Student: The target is RNA 2',3'-cyclic phosphodiesterase from Frankia: MATRLFVAAVPPPEVAEALLAAVRRTRAAAADLRWTTPDQWHVTFAFLGPVPDDRRAELGVRLARVARRHGPFAVETVGGGRFGDRVLWTAVRQPPPVTADASVDGIAAAAAAAAGDVAGSRASPRLTALAVGVRRAAERAGAARRNTRPLRAHLTLARVPNGRGRALEPLVELLRADVPPLPWSVERLILMSSSGGGESGSSPTYRAETVWDLVGGQPSVEGSAGR

The starting binder is this nanobody: QVQLVESGGGMVQPGGSLRLSCAASGFTFSDAYMSWVRRAPGKGPEWVSTIYDDNDTTNYADSVKGRFTISRDNAKNTLYLQMNSLKPEDTALYYCAADLELFEDEHWGQGTQVTVSS

Predicted complex (target, then binder):
């Protein structure tokens, strides 16, 4: 028996509300896409595919260890992008320096990150370090293969149904205009399961299986309350 | 558009062997996690095996370990399942499935029938 798993963080409700409002025009322009719902929004650190059930205990122990080694950190959800003609997304990144220009320089930095350039890693070092730790934990648990690909941190907003042709670039332009930097904090690591979609072609259902707080760099709590 | 076409099914006696193939198109095959899933008569889908995009990392259901071997040929965009020591319990419709990491979405083919009977 195997379960399709991934490891992720989720934006808080207030950010999800702001993002939902920000994407309203784009959703209206492309009602033909499979839009995700706010409760499905997540940033994937590791995609594991089908994981045998006998690997779950070791995976959990190793992910708990990762969560103890990383503290919470600030990110922002901003703009839009696409993967091929299949997926619309909004970016997740660590905030740029205060002097950063959001125009040409921001576009060049995003392009370099998409090409696998080290500039993306330097732009989001905490996201990258967490993803590397999660991927290594999954590999050592026998739940995934070695993954050295650059992290492309994003929230998936919509998918193009299989067999549909759709030019996504006009929608990316709307997202870039409409989704401002929406700040939030990565505070938890979540092991998520995915079911459905494959045989029927319907959208998958996600479920949080286990949640760990990122407690690295925080003082230990002394004197348990016993509860 | 993602297309997966299975072949190589058929009727075979217990203890026999079959080799399934899956021709893939419409995506970068070498980026996909590839799986075999089967559906026995009157039952839900059962995961059989997965091969990752590194061509080396594989996982099998306990019911098929030691009898089935998953492999892939990225130059031919083809997934394989070598099935040895077949049992009547292996009778099912076998599907090729692709999991594309960046899309977090699973696609199946139409399936190929395997029937193991005396």
């Amino acid at each position: 028996m195997a379960t399709r798993l991934f490891v992720a963080a989720v934006p808080p409700p207030e950010v999800a509300e702001a993002l939902l409002a920000a994407v309203r025009r784009t959703r209206a322009a492309a009602a033909d896409l499979r839009w995700t719902t706010p409760d499905q929004w997540h940033v994937t650190f590791a995609f594991l595919g089908p994981v045998p059930d006998d690997r779950r205990a070791e995976l959990g122990v190793r992910l708990a260890r990762v969560a103890r080694r990383h503290g919470p950190f600030a990110v922002e959800t901003v703009g839009g992008g696409r993967f091929g003609d299949r997926v619309l997304w909004t970016a997740v990144r660590q905030p740029p320096p205060v002097t950063a220009d959001a125009s040409v320089d921001g576009i060049a930095a995003a392009a370099a990150a998409a090409a696998g350039d080290v500039a993306g890693s330097r732009a989001s070092p905490r996201l990258t370090a967490l993803a590397v730790g999660v991927r290594r934990a999954a590999e050592r648990a026998g739940a995934a293969r070695r993954n050295t690909r650059p992290l492309r941190a994003h929230l998936t907003l919509a998918r193009v149904p299989n067999g549909r042709g759709r030019a996504l670039e006009p929608l990316v332009e709307l997202l870039r205009a409409d989704v401002p930097p929406l700040p939030w904090s990565v505070e938890r690591l979540i092991l998520m399961s995915s079911s459905g979609g494959g045989e029927s072609g319907s959208s998958p259902t996600y479920r949080a299986e286990t949640v760990w707080d990122l407690v690295g760099g925080q003082p230990s709590v002394e004197g348990s309350a016993g509860r | 558009q993602v297309q997966l076409v299975e072949s190589g099914g058929g009727m075979v006696q217990p203890g026999g062997s079959l080799r399934l193939s899956c021709a893939a198109s419409g995506f970068t095959f070498s980026d996909a996690y590839m799986s075999w899933v089967r559906r026995a008569p009157g039952k839900g889908p059962e995961w059989v095996s997965t091969i990752y995009d590194d061509n080396d990392t594989t996982n099998y259901a306990d019911s098929v370990k030691g009898r089935f071997t998953i492999s892939r040929d990225n130059a031919k965009n083809t997934l394989y399942l070598q099935m040895n020591s077949l049992k009547p319990e292996d009778t099912a419709l076998y599907y090729c499935a692709a999991d594309l990491e960046l899309f977090e979405d699973e696609h199946w083919g139409q399936g190929t029938q395997v029937t193991v009977s005396s």

How does it sit?

Tutor: With each chain numbered sequentially, its CDR1 and CDR2 loops meet target residues Phe47 to Gly49, Arg145 and Arg149. CDR3 reaches across target Arg4, Phe47, Phe83 and Arg159. All structures and outcomes here are computational estimates, and none has been measured.

Student: Taking that as the baseline, what does the first step, Tyr52His, do?

Tutor: In the binder's CDR2, Tyr52 hydrogen-bonds to the backbone of target Leu48 and Ala143 and rests against Ala144 and Arg145. The edit is predicted to be very damaging. No reliable pose emerges; histidine may be too short to make those bonds.

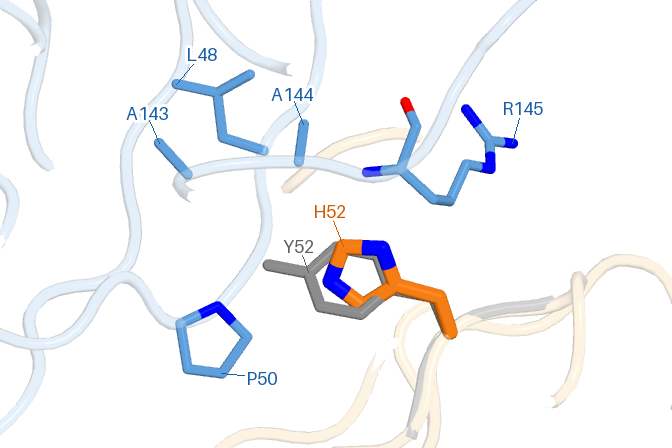
Tyr52His overlaid on the earlier pose, with the old side chain gray, the new one orange, and target residues including Leu48, Ala143 and Arg145 blue. Only one of the repeated predictions is pictured each time, with dashes for its possible hydrogen bonds; the discussion ignores those that don't recur across predictions.

Student: And Tyr33Trp, in CDR1?

Tutor: Tyr33 lies along target Phe47, Leu48 and Gly49, hydrogen-bonding to the Phe47 backbone and Arg145. Computed binding goes down sharply. The binder's placement becomes uncertain, perhaps because tryptophan is bulkier and lacks the hydroxyl.

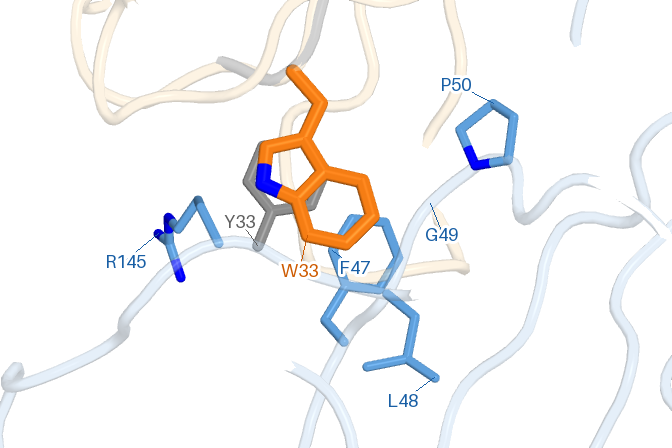
Tyr33Trp overlaid on the earlier pose, beside target Phe47 to Pro50 and Arg145.

Student: What about Leu100Tyr, in CDR3?

Tutor: Leu100 only grazes target Arg86. The variant ranks lower. Tyrosine finds no lasting partner, while binder Glu104 trades packing against target Thr44 for a salt bridge to Arg159, suggesting that the loop shifts.

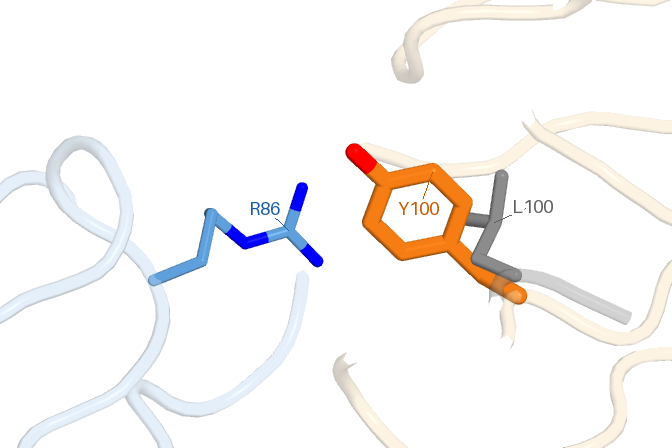
Leu100Tyr near target Arg86.

Student: How does Glu101Met fare?

Tutor: Also in CDR3, Glu101 touches target Phe47, forms salt bridges with Arg145 and Arg149, and hydrogen-bonds to Asn147. Methionine is far inferior by the score. It yields no dependable pose, plausibly because it cannot balance the arginines' charge.

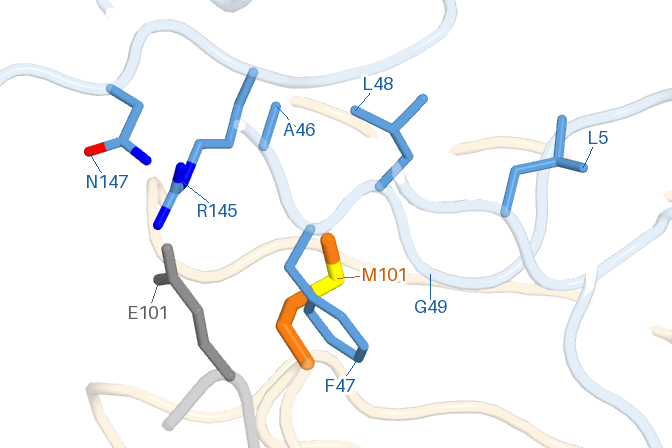
Glu101Met overlaid on the earlier pose, near target Phe47, Arg145 and Asn147.

Student: And next door, Leu102Tyr?

Tutor: Leu102 nestles against target Phe83 and Arg152. The edit is predicted to be strongly deleterious. The complex is too uncertain to read, though the larger side chain may not fit.

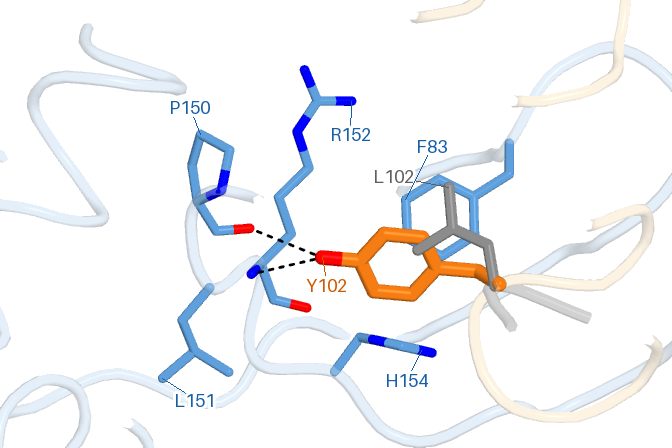
Leu102Tyr among target Phe83, Arg152 and His154.

Student: What happens with Asp99Arg?

Tutor: Asp99, early in CDR3, forms a salt bridge with target Arg4 and touches Phe47. Computed binding goes down. Arginine keeps the Phe47 contact but loses the bridge, and binder Tyr33 and Tyr52 give up some packing. Placing a positive charge near target Arg4 probably unsettles the surrounding interface.

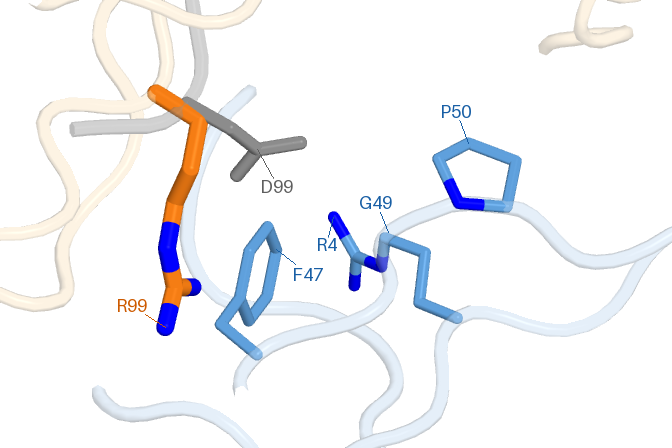
Asp99Arg near target Arg4 and Phe47.

Student: Back in CDR1, what does Asp31Trp do?

Tutor: Asp31 forms a salt bridge with target Arg149. The variant ranks far lower. It has no convincing pose, which could reflect lost charge, added bulk or both.

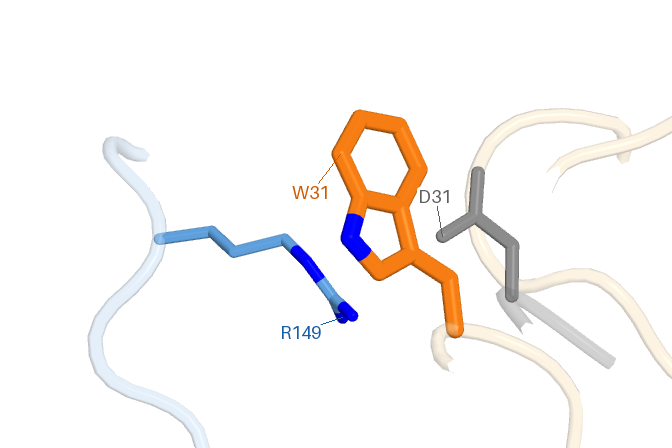
Asp31Trp beside target Arg149.

Student: What about Asp53Asn, in CDR2?

Tutor: Asp53 makes salt bridges to both target Arg145 and Arg149. Computed binding drops steeply, and no trustworthy pose remains. Asparagine is nearly the same size but uncharged, which points to charge as the cause.

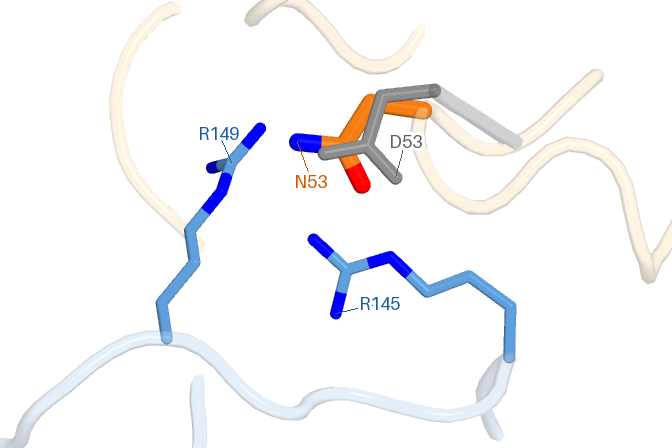
Asp53Asn overlaid on the earlier pose, beside target Arg145 and Arg149.

Student: And Phe103Leu, in CDR3?

Tutor: The baseline is still the starting design, where Phe103 contacts target Phe83, Arg86 and Val87, and its backbone hydrogen-bonds to Arg159. The edit is predicted to be beneficial and enters the baseline. Leucine keeps all but the Phe83 contact, so the contacts leave the gain unexplained.

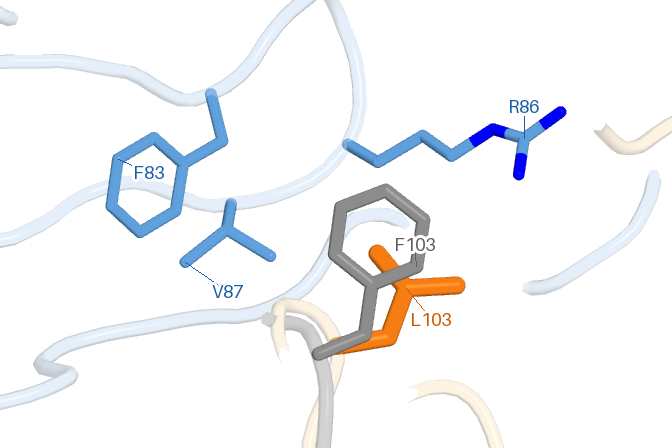
Phe103Leu beside target Phe83, Arg86 and Val87.

Student: How does Glu106Tyr compare with that baseline?

Tutor: Near the end of CDR3, Glu106 lies against target Arg4 and Gly198, with a salt bridge to the arginine. Tyrosine is superior by the score and is carried forward. It touches both residues without the bridge, while binder Glu104 exchanges its hydrogen bonds to target His42 and Thr44 for one to Thr156. A broad ring may suit this surface better than a charge does.

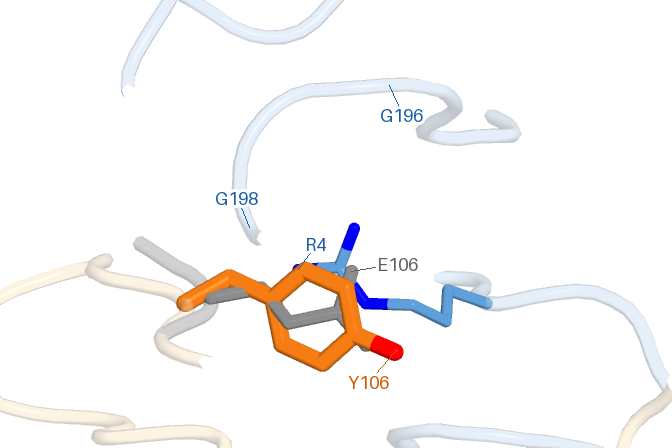
Glu106Tyr near target Arg4, Gly196 and Gly198.

Student: What does Thr50Tyr do?

Tutor: Thr50, in CDR2, just brushes target Pro50. This step is predicted to be highly damaging. Tyrosine rests on target Gly49 and Pro50, but binder Tyr33 loses its hydrogen bond to the target's Phe47 backbone and its packing against Leu48 and Gly49. The new ring seems to crowd Tyr33 out, and contacts gained elsewhere do not compensate.

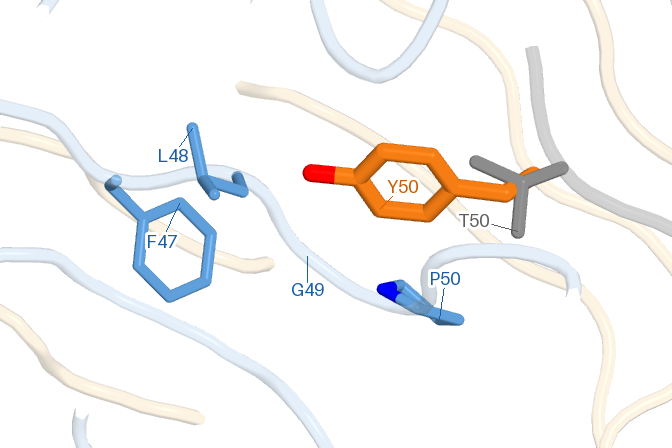
Thr50Tyr alongside target Phe47 to Pro50.

Student: And Tyr52Ala?

Tutor: Tyr52 still bonds to the backbone of target Leu48 and Ala143 and leans on Ala144 and Arg145. Alanine ranks far lower. Only the Arg145 contact survives, and binder Tyr33 loses its bond to target Phe47. Together with the histidine result, this suggests that the site needs tyrosine's reach and hydroxyl.

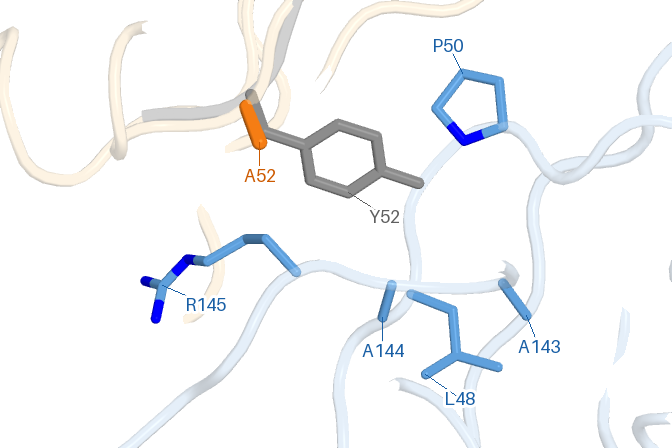
Tyr52Ala near target Leu48, Ala143, Ala144 and Arg145.

Student: What about Glu101Asp?

Tutor: In the current baseline, Glu101 touches target Phe47 and pairs with Arg149. The edit is predicted to be deleterious. Aspartate keeps both interactions, so the contacts do not account for the drop, although a shorter side chain might make them with poorer geometry.

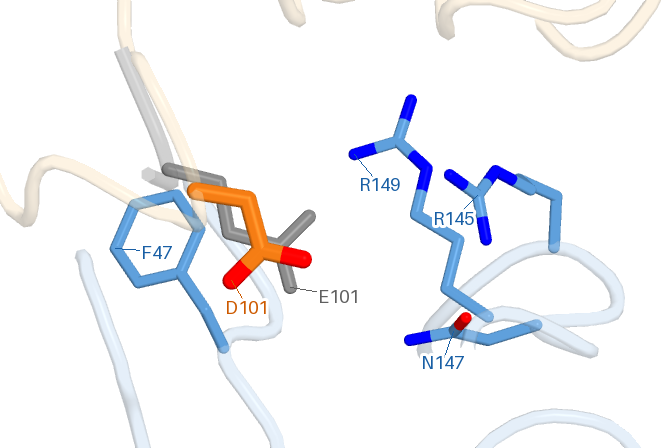
Glu101Asp among target Phe47, Arg145, Asn147 and Arg149.

Student: How does Leu103Tyr fare?

Tutor: Leu103 sits against target Arg86 and Val87, its backbone bonded to Arg159. Computed binding goes up, and Tyr103 joins the baseline. It keeps those contacts and reaches target Phe83, while binder Glu104 regains its hydrogen bond to target Thr44. Phenylalanine also touches Phe83 yet ranks below leucine, so that contact alone cannot be the reason. The hydroxyl may help in these partly polar surroundings.

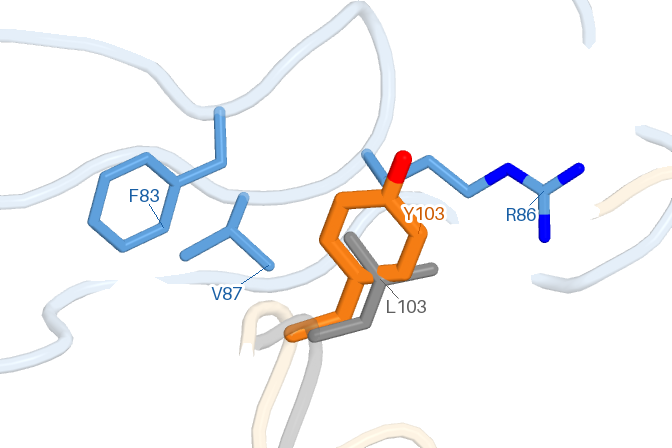
Leu103Tyr beside target Phe83, Arg86 and Val87.

Student: And Asn55Gly, in CDR2?

Tutor: Asn55 has no persistent contact with the target. The edit is predicted to be advantageous and is kept. Glycine has none either, so the interface offers no direct explanation. It may let the loop turn more easily, since it allows backbone angles that strain other residues.

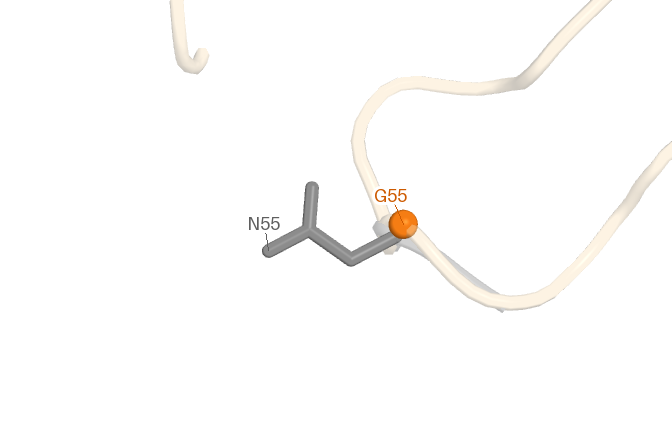
Asn55Gly, with no target residue near enough to be drawn.

Student: What does Asp53Asn do on this baseline?

Tutor: Asp53 still bridges target Arg145 and Arg149. The variant is inferior by the score. Asparagine touches and hydrogen-bonds to Arg145, but both salt bridges go, and binder Tyr33 loses its hold on target Arg145 and the Phe47 backbone. The negative charge probably helps to position the arginines for neighboring contacts too.

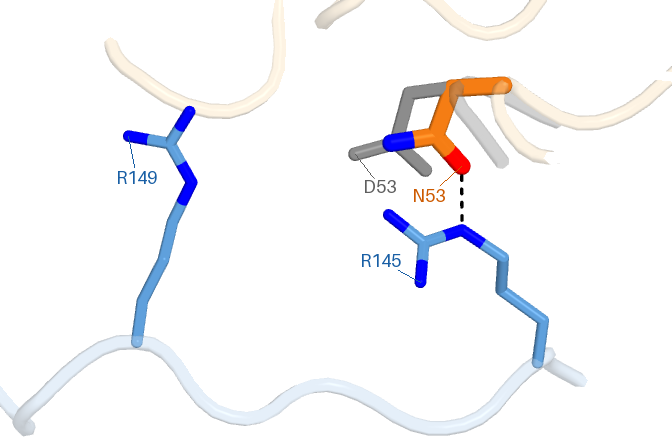
Asp53Asn beside target Arg145 and Arg149.

Student: And Tyr106Phe?

Tutor: Tyr106 lies against target Arg4, Gly197 and Gly198. This step is predicted to be neutral, and the baseline keeps tyrosine. Phenylalanine still rests on Arg4 and forms a backbone-to-backbone hydrogen bond with Gly198, while binder Arg39 loses its salt bridge to target Glu199. The ring appears to matter more here than the hydroxyl.

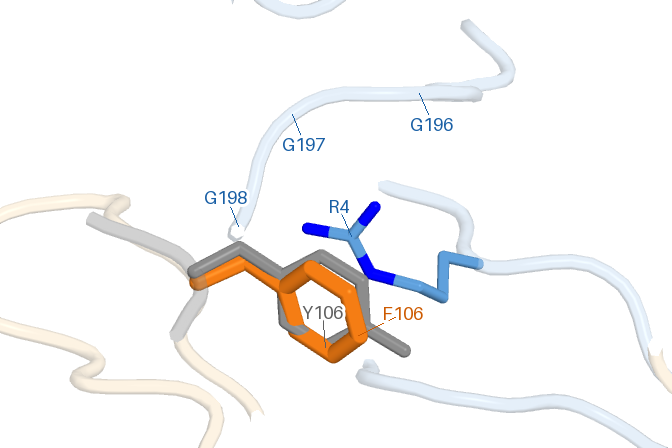
Tyr106Phe near target Arg4 and Gly196 to Gly198.

Student: Which design ranks highest overall?

Tutor: The one carrying Asn55Gly/Phe103Tyr/Glu106Tyr, which ranks far above the start and has a confidently predicted interface. Its sequence is: QVQLVESGGGMVQPGGSLRLSCAASGFTFSDAYMSWVRRAPGKGPEWVSTIYDDGDTTNYADSVKGRFTISRDNAKNTLYLQMNSLKPEDTALYYCAADLELYEDYHWGQGTQVTVSS

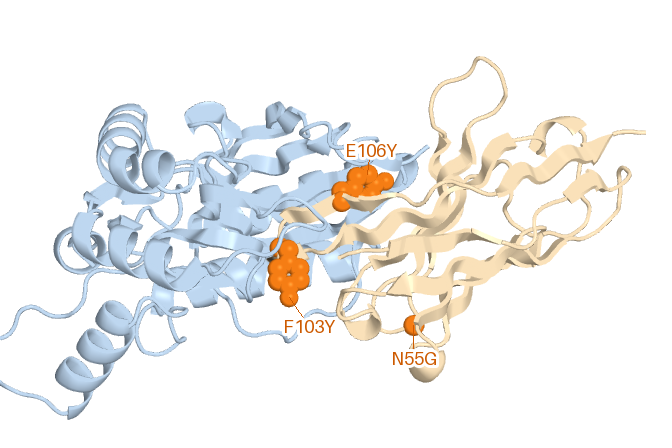
The whole final complex, with the target pale blue, the binder pale orange, and Asn55Gly/Phe103Tyr/Glu106Tyr as orange spheres.

Student: So what does this target want from a binder?

Tutor: The predictions favor negative charges facing target Arg145 and Arg149, supplied by binder Asp31, Asp53 and Glu101, with Asp99 opposite target Arg4. They favor binder Tyr33 and Tyr52, which combine packing with hydrogen bonds to the target's backbone around Phe47 and Leu48. In CDR3, they prefer Leu102 and Tyr103 against target Phe83, and an aromatic ring at binder position 106, either tyrosine or phenylalanine. Away from direct contact, glycine is preferred to asparagine at binder position 55.

They disfavor removing or reversing those four negative charges, shortening Glu101, and swapping Tyr33 for tryptophan or Tyr52 for something smaller. Tyrosine at binder positions 50, 100 or 102 also ranks lower, so even a residue that only brushes the target may have no use for extra bulk.